The binder covered a surface of carbon monoxide dehydrogenase subunit G, from a Chloroflexota bacterium, where a strand runs beside a helical stretch near the end of the chain. The binder was a nanobody (VHH), and its residues are numbered sequentially along the chain, not by an antibody scheme. All structures and effects on binding were computed from predicted models of the complex, and none was measured.

Target sequence, possibly one domain of the protein: MKISGEFTVNAPKQKVWETLNDVEALGSMIPGAKGLREVETDEYTANMDIGIGPIKASFAGNVKIEERDEPNSYTLKVDGNSRHGWMKGTGKVELEEIDAESTLIKADGEIQTGGMIARVGQRMLPGVSKQLMGVFFNNVEKAARKR

Starting nanobody: QVQLVESGGGLVQPGGSLRLSCAASGSIFNLVDMGWYRQAPGKQRELVAHIDFQGSTDYADSVKGRFTISRDNAKNTVYLQMNSLKPEDTAVYYCNEEGFDLDALGRGGAYYYNSWGQGTQVTVSS

The two are predicted to dock like this:
């Protein structure tokens, strides 16, 4: 499944970049994430609790950042497992300055799911994913503006 | 806790117009999807119109071209403009909000939800 979106964040590009790379802040910005920690450079683990309709899933997951071009872009690879299924994804995040106080974020990628989550996610995942990205980038905006 | 309050219903003659409003509170309104549903006596509740948090809309075939959903994020309000009303449009109209309840009940998670208003009666009759 392809996932894409464009989001305007009302904060300077450099502050947005710094916020996205701040491990302490990142854990509080990801919806449903708990115990985010860096296990080595550009690799993170976390638990996530997500409820969608009748499905309530606790994921244990990894996120790896690759192809970093500071402060412009990076590639994400995500891998998550729960008793109700699994997910794997690859995506590119690009930051573009709109002006001195605002940043355009372009996200483009693919996600694969399996098990019970694939059945629910197949029908609902595009809308749910876009909403969750919206929540995340709203949190990024708030954190970046405090810097 | 999300609260939704509908207003603007009433009695109108066929061919008339009404504008429904729904005031929302208890959520980050610019991050939620909104909708209008209706339920006529003896029927299942059905989707009438939907607007996502980015402003994209979708309509039931039975109302396309007659009804318009819109949102005002500054006022935390969603509207349904209903034109060319027919007796078949008679129903209780419900406002709906879809979003995520973050950290619900102290459980530390992201939980997709639907919240409903109490409804407003629309009656189209001679």
């Amino acid at each position: 499944m392809k996932i894409s979106g464009e989001f305007t964040v009302n904060a300077p590009k450099q502050k947005v970049w710094e916020t996205l790379n701040d491990v302490e802040a990142l854990g509080s910005m990801i919806p449903g994430a708990k115990g985010l920690r860096e296990v080595e450079t550009d690799e993170y683990t976390a638990n996530m609790d997500i409820g969608i309709g009748p499905i309530k899933a606790s994921f244990a997951g990894n996120v790896k950042i690759e192809e970093r071009d500071e402060p412009n872009s990076y590639t994400l690879k995500v891998d998550g497992n729960s008793r109700h299924g699994w997910m794997k994804g690859t995506g590119k995040v690009e930051l573009e300055e709109i002006d001195a106080e605002s940043t355009l974020i372009k996200a483009d990628g693919e996600i694969q799911t399996g098990g019970m989550i694939a059945r629910v996610g197949q029908r609902m995942l595009p809308g749910v994913s876009k909403q969750l990205m919206g929540v995340f980038f709203n949190n990024v905006e708030k954190a970046a503006r405090k810097r | 806790q999300v609260q939704l309050v509908e207003s603007g219903g009433g009695l109108v003659q066929p061919g008339g117009s009404l504008r429904l409003s729904c005031a929302a509170s208890g959520s980050i309104f610019n991050l939620v999807d909104m909708g209008w549903y209706r339920q006529a006596p003896g029927k299942q509740r059905e989707l009438v119109a939907h607007i996502d948090f980015q402003g994209s809309t979708d309509y039931a075939d039975s109302v396309k071209g007659r009804f318009t959903i819109s949102r005002d994020n500054a006022k935390n309000t969603v509207y349904l403009q209903m034109n060319s009303l027919k007796p078949e449009d008679t129903a209780v109209y419900y406002c709906n909000e879809e979003g995520f309840d973050l950290d619900a009940l102290g459980r530390g998670g992201a939980y997709y939800y639907n919240s409903w208003g109490q409804g407003t009666q629309v009656t189209v009759s001679s």

In the starting model, the nanobody's CDR3 loop lay along target strand residues D49 and G51 and reached M124, V128, Q131 and L132 on the helical side. CDR1 and CDR2 met the target between K130 and N138. Each trial was made on the working design, the best one up to that point, and compared with it.

## Trial 1: Y111N and Y112E

Y111N and Y112E replaced neighboring CDR3 tyrosines. Y111 had rested against target G51, while Y112 had paired its backbone with G51 and touched M124 and V128. The predicted call was far worse, and the starting design was retained.

The variant could not be placed reliably on the target. A glutamate would be a poor partner for nonpolar M124 and V128, although the loss of either ring may have mattered.

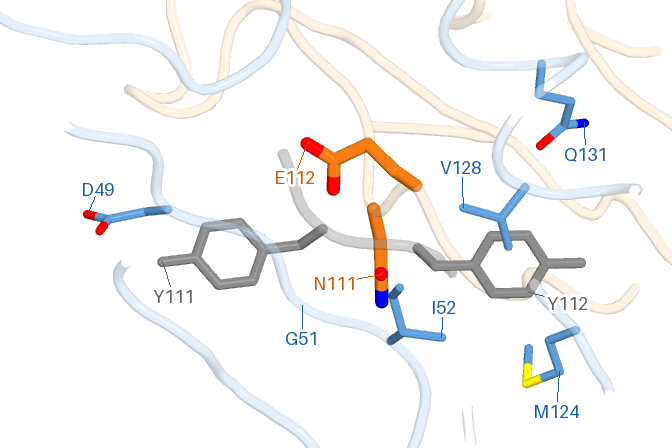
Y111N and Y112E laid onto the earlier pose near target G51, M124 and V128, with old side chains in gray, new ones in orange and target residues in blue. Only one of the repeated predictions is pictured each time, with dashes for its possible hydrogen bonds; some don't hold up in repeat predictions, and the text doesn't count them.

## Trial 2: D33E and Y112S

D33E lengthened a CDR1 side chain that had hydrogen-bonded to target Q131, and Y112S removed the ring lying against M124 and V128. Predicted binding deteriorated sharply, and both replacements were dropped.

No dependable binding mode emerged. Serine is too small to cover that nonpolar patch, and the longer acid may also have disturbed the bond to Q131.

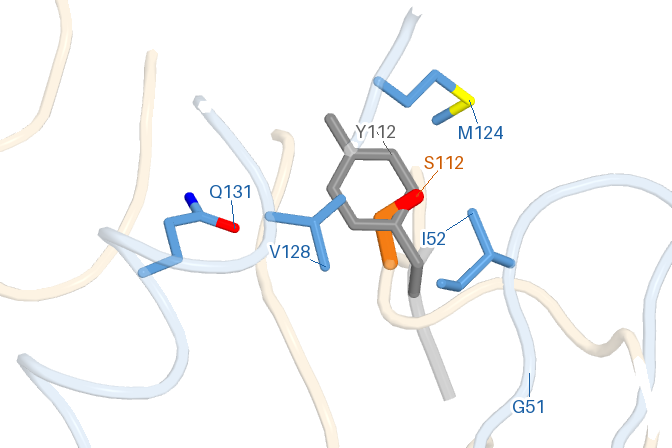
Y112S laid onto the earlier pose beside target G51, M124 and V128.

## Trial 3: G108N and A110F

G108N and A110F enlarged two small CDR3 residues. G108 had grazed target G32 and K34, and A110 had touched P31 while pairing its backbone with D49 and G51. Relative to the working design, predicted affinity was lowered, and the pair was not kept.

The modelled placement was uncertain, so the contacts offered no explanation and neither replacement could be singled out.

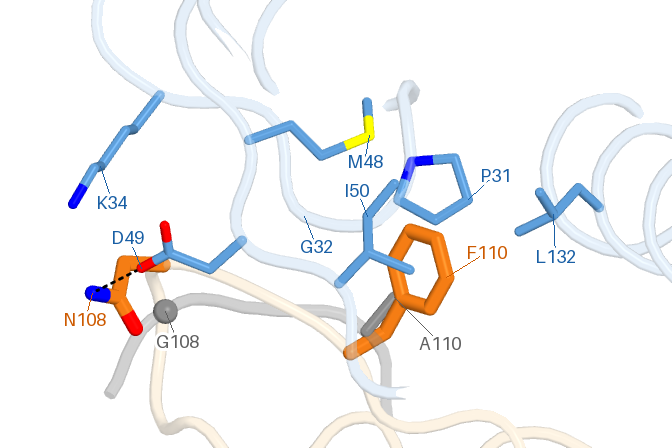
G108N and A110F near target G32, K34, M48, I50 and L132.

## Trial 4: F100L and A110F

F100L shrank a CDR3 side chain that had contacted target V128, Q131 and L132. A110F put a ring on the strand-pairing alanine beside target P31. The computed effect on binding was favorable, and this variant became the working design.

L100 kept Q131 and L132 but gave up V128. F110 preserved the backbone pairing and reached M48, I50, V128 and L132, bridging strand and helix. Elsewhere, binder L105 gained contact with target D49, and binder G109 and Y111 formed hydrogen bonds to the backbones of target G32 and G53, respectively. Binder L31 lost target N138.

Because the old F100 and the new F110 reached some of the same residues, leucine may have made room for the incoming ring. That would fit trial 3, where both phenylalanines were present.

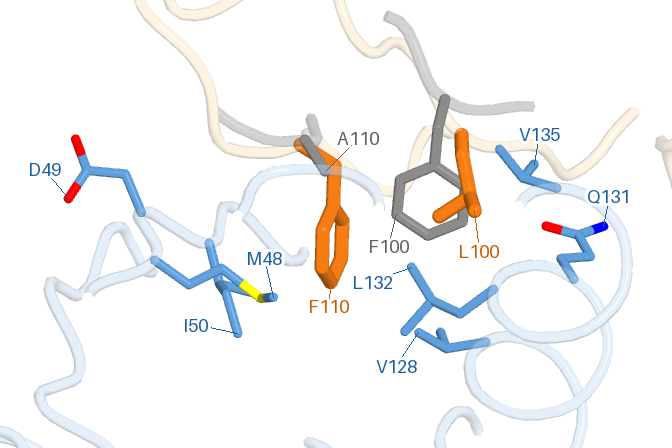
F100L and A110F among target M48, I50, V128, Q131 and L132.

## Trial 5: L100W and Y111F

L100W enlarged the residue against target Q131 and L132. Y111F removed the hydroxyl from a tyrosine that had touched target G51 and hydrogen-bonded to the G53 backbone. The variant showed a large predicted loss of affinity and was set aside.

The model found no trustworthy arrangement. Tryptophan may have crowded binder F110, and losing the hydroxyl may have cost the bond to G53.

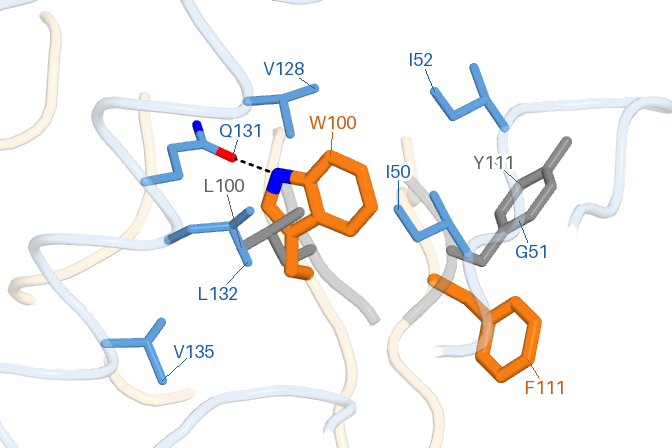
L100W and Y111F near target G51, V128, Q131 and L132.

## Trial 6: E98N and G108N

E98N removed a charge from a CDR3 residue linked to target Q131 by a backbone hydrogen bond. G108N added a side chain to a glycine that had only brushed target G32 and D49. The prediction came out better, and both replacements were carried forward.

N98 kept the bond to Q131. N108 contacted target K34 and paired its backbone with D49, which plausibly secured more of the loop along the strand, though E98N may also have contributed. Both replacements from trial 3 were now in the working design, suggesting that their effect depended on the surrounding residues.

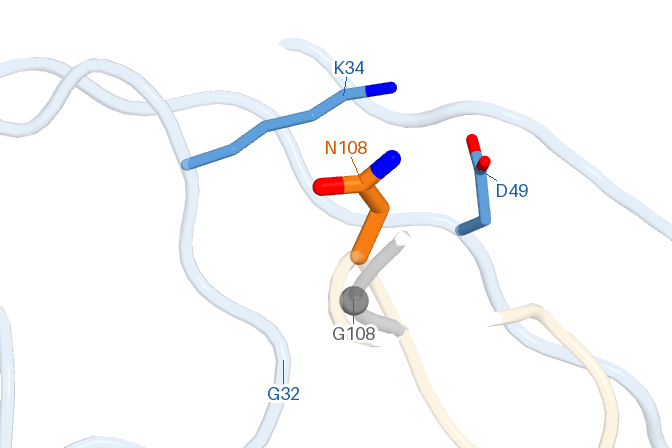
G108N beside target G32, K34 and D49.

## Trial 7: G109R and F110S

G109R replaced a binder glycine in light contact with target G32, M48 and D49. F110S removed the ring that had met M48, I50, V128 and L132. Modelled binding fell steeply, leaving the working design unchanged.

No reliable complex was obtained. Serine would leave the nonpolar site largely empty, and arginine may have been too bulky so close to the strand.

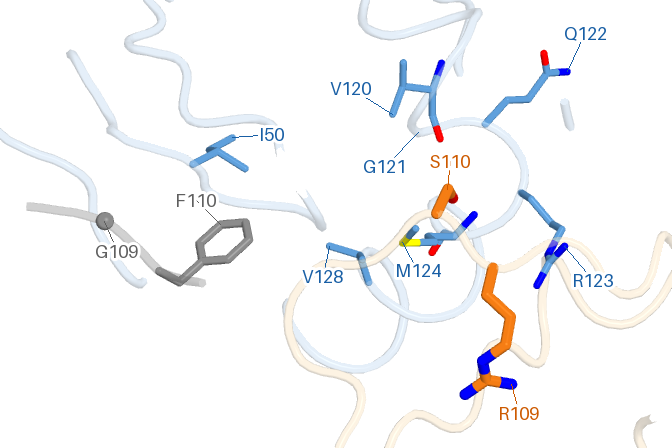
G109R and F110S laid onto the earlier pose, with target I50, R123, M124 and V128.

## Trial 8: Q54G and F110Y

Q54G deleted a CDR2 side chain at a position that had touched target F7 and hydrogen-bonded to the E6 backbone. F110Y added a hydroxyl to the ring between target strand and helix. Expected affinity was greatly lowered, and neither replacement was adopted.

The nanobody's position was left unresolved. Burying a hydroxyl among nonpolar side chains is usually costly, but the loss of the CDR2 contacts could also account for the result.

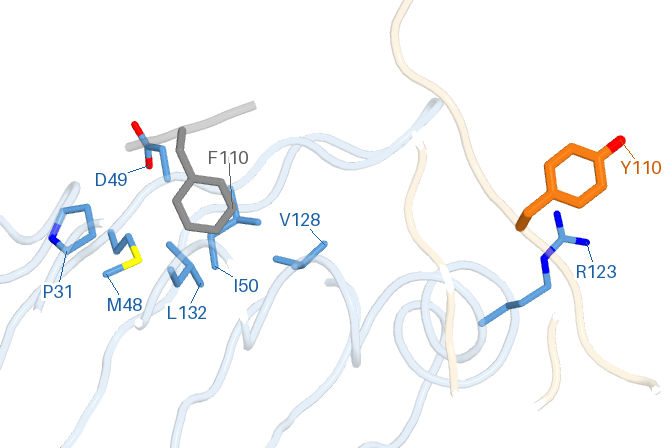
F110Y laid onto the earlier pose among target M48, I50, V128 and L132.

## Trial 9: N108H and G109N

N108H altered the binder residue that had touched target K34 and paired with D49. G109N enlarged the adjacent glycine, which had skimmed G32, M48 and D49. The predicted effect was strongly unfavorable, and the pair was discarded.

The variant had no well-defined placement. This stretch of CDR3 may have needed glycine's small size or backbone freedom, as trial 7 would also allow, but histidine could have been responsible.

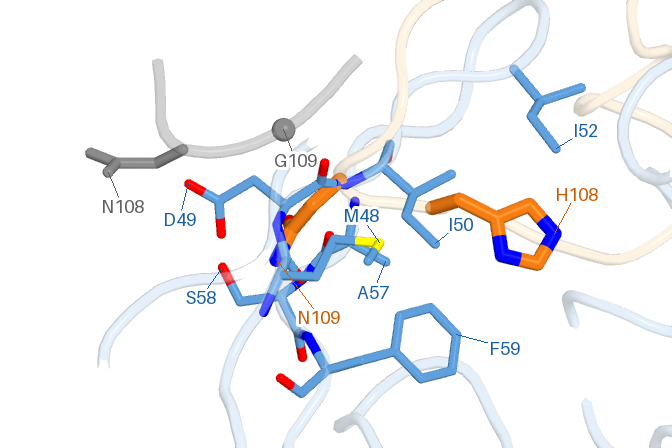
N108H and G109N laid onto the earlier pose near target M48, D49, I50 and F59.

## Trial 10: N98E and F110G

N98E restored the original glutamate at the backbone link to target Q131, and F110G stripped away the side chain facing M48, I50, V128 and L132. A large loss of affinity was predicted, so the working design stood.

No credible binding mode was found. Since glutamate had made the same bond in earlier designs, the vacated nonpolar site was the likelier cause.

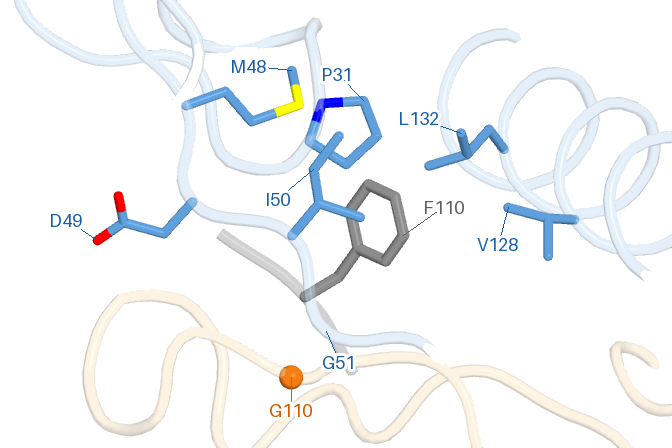
F110G laid onto the earlier pose near target M48, I50, V128 and L132.

## Trial 11: N108G and F110L

N108G returned the residue beside target K34 and D49 to glycine. F110L exchanged the ring spanning M48, I50, V128 and L132 for a smaller nonpolar group. The computed call was much worse, and the variant was rejected.

The nanobody shifted on the target. L110 kept its backbone pairing but, of the nonpolar partners, retained only L132, while G108 made just marginal contact with K34 and D49. Binder L105 lost target D49 and I50, and binder Y111 lost its bond to G53. Leucine apparently could not bridge strand and helix, and the reversion at 108 probably loosened the loop further.

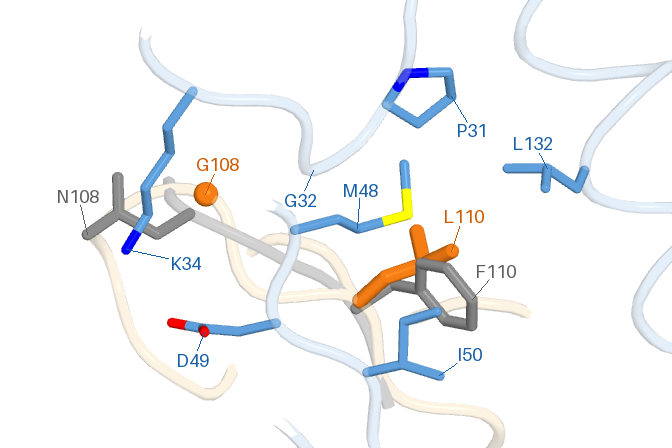
N108G and F110L near target K34, M48, D49, I50 and L132.

## Trial 12: N98H and Y112F

N98H placed a ring at the backbone link to target Q131. Y112F removed the hydroxyl from a tyrosine that had paired with target G51 and lain against I52, M124, G127 and V128. Predicted binding weakened greatly, and neither replacement was kept.

Both backbone links survived, but the binding mode moved. F112 left M124 and G127 for I50 and L132, and binder F110 lost target V128. The less polar ring may have slid toward the site occupied by F110, or the histidine may have displaced the loop.

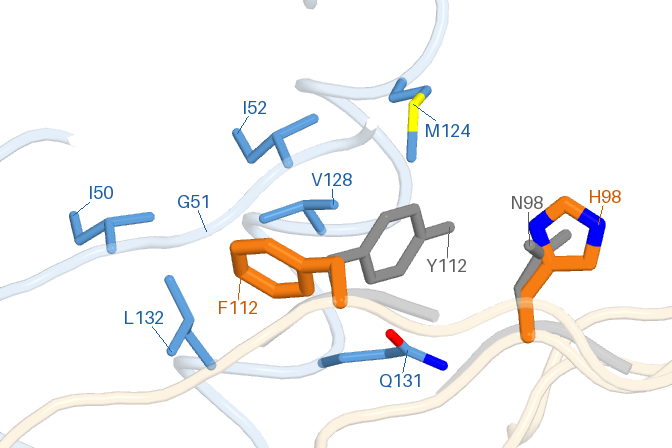
N98H and Y112F near target I50, M124, V128, Q131 and L132.

## Trial 13: L100S and F110I

L100S and F110I reduced two binder side chains that had shared target L132, the first also touching Q131 and the second M48, I50 and V128. Modelled affinity was lowered by a wide margin, and the working design was retained.

The complex could not be modelled with confidence. Shrinking both residues probably removed too much of the nonpolar core of the interface.

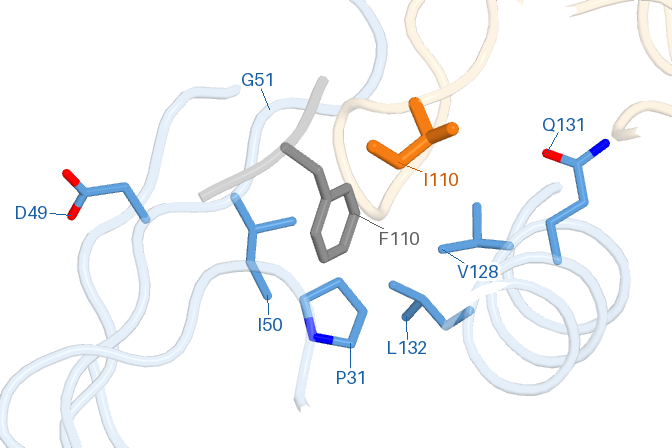
F110I laid onto the earlier pose near target I50, V128 and L132.

## Trial 14: I28T and R107P

I28T changed a CDR1 residue with no consistent target contact, and R107P replaced a CDR3 arginine that had grazed target G32. The predicted effect on binding was favorable, and both replacements entered the working design.

T28 still made no steady contact, and P107 only skirted G32, A33 and K34. Its neighbor N108 traded its packing against target K34 for a hydrogen bond to the G35 backbone. Proline may have stiffened the loop in a suitable shape, or removed a positive charge near K34, but its effect was not separated from that of I28T.

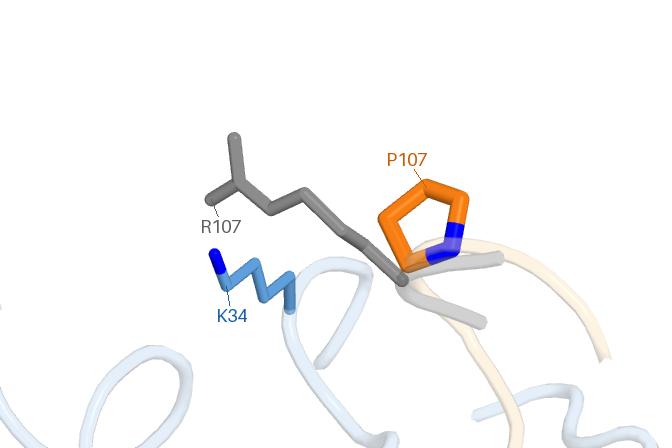
R107P beside target K34.

## Trial 15: V32I and Y112F

V32I enlarged a CDR1 residue in faint contact with target Q131. Y112F removed the hydroxyl from the ring against target I52, M124, G127 and V128. The variant gave a predicted loss of affinity and was not carried forward.

Both positions kept their contacts, so the slide seen in trial 12 did not recur. Binder Q54 lost a hydrogen bond to target K130, but the contacts did not reveal which replacement caused this.

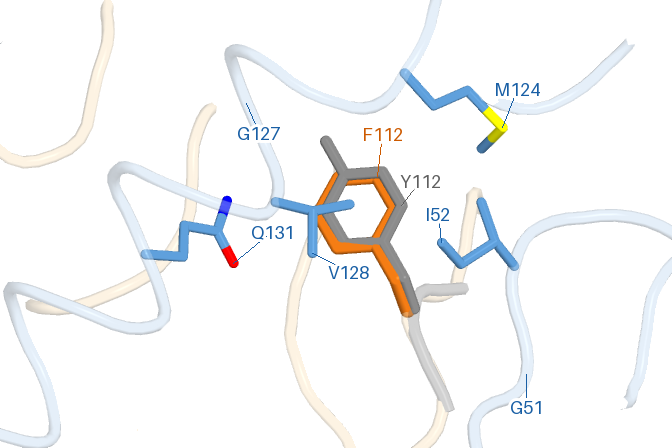
Y112F beside target G51, I52, M124, G127 and V128.

## The final design

The best design came from trial 14 and carried I28T, E98N, F100L, R107P, G108N and A110F. It was predicted to bind far better than the starting nanobody, with a confidently modelled interface.

Final sequence: QVQLVESGGGLVQPGGSLRLSCAASGSTFNLVDMGWYRQAPGKQRELVAHIDFQGSTDYADSVKGRFTISRDNAKNTVYLQMNSLKPEDTAVYYCNENGLDLDALGPNGFYYYNSWGQGTQVTVSS

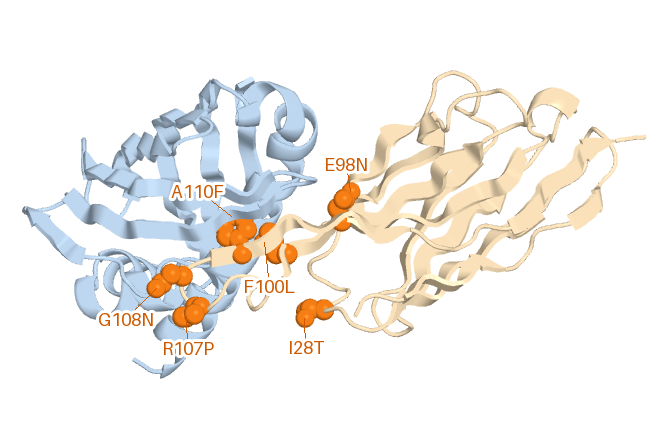
The whole final complex, with the target in pale blue, the binder in pale orange and side chains that differ from the start as orange spheres.

## What the predictions favored

The predictions favored a CDR3 that paired with the target strand while filling the nonpolar space beside it. Binder positions 108, 110 and 112 supplied the backbone pairing with target D49 and G51, and binder L105 lay against D49, I50 and K56. Phenylalanine at 110, against target M48, I50 and L132, was favored together with a medium-sized leucine at 100. Tyrosines were favored at 111, which bonded to target G53, and at 112, which covered I52, M124, G127 and V128. Proline, asparagine and glycine suited 107 to 109, with N108 also bonding to the backbone of target K34 and G35.

Around the helix, the preferred contacts were largely polar. Binder D33 and N98 hydrogen-bonded to target Q131, and binder D52 formed a salt bridge with target K130. Binder Q54 bonded to K130 and the E6 backbone, while F53 added an aromatic surface against target F7, K130, Q131 and G134.

The predictions argued against exchanging F110 for a smaller or more polar residue, placing a large ring at 100 alongside it, enlarging G109, or replacing either tyrosine. Because every trial changed two positions, these preferences remain inferences from paired replacements.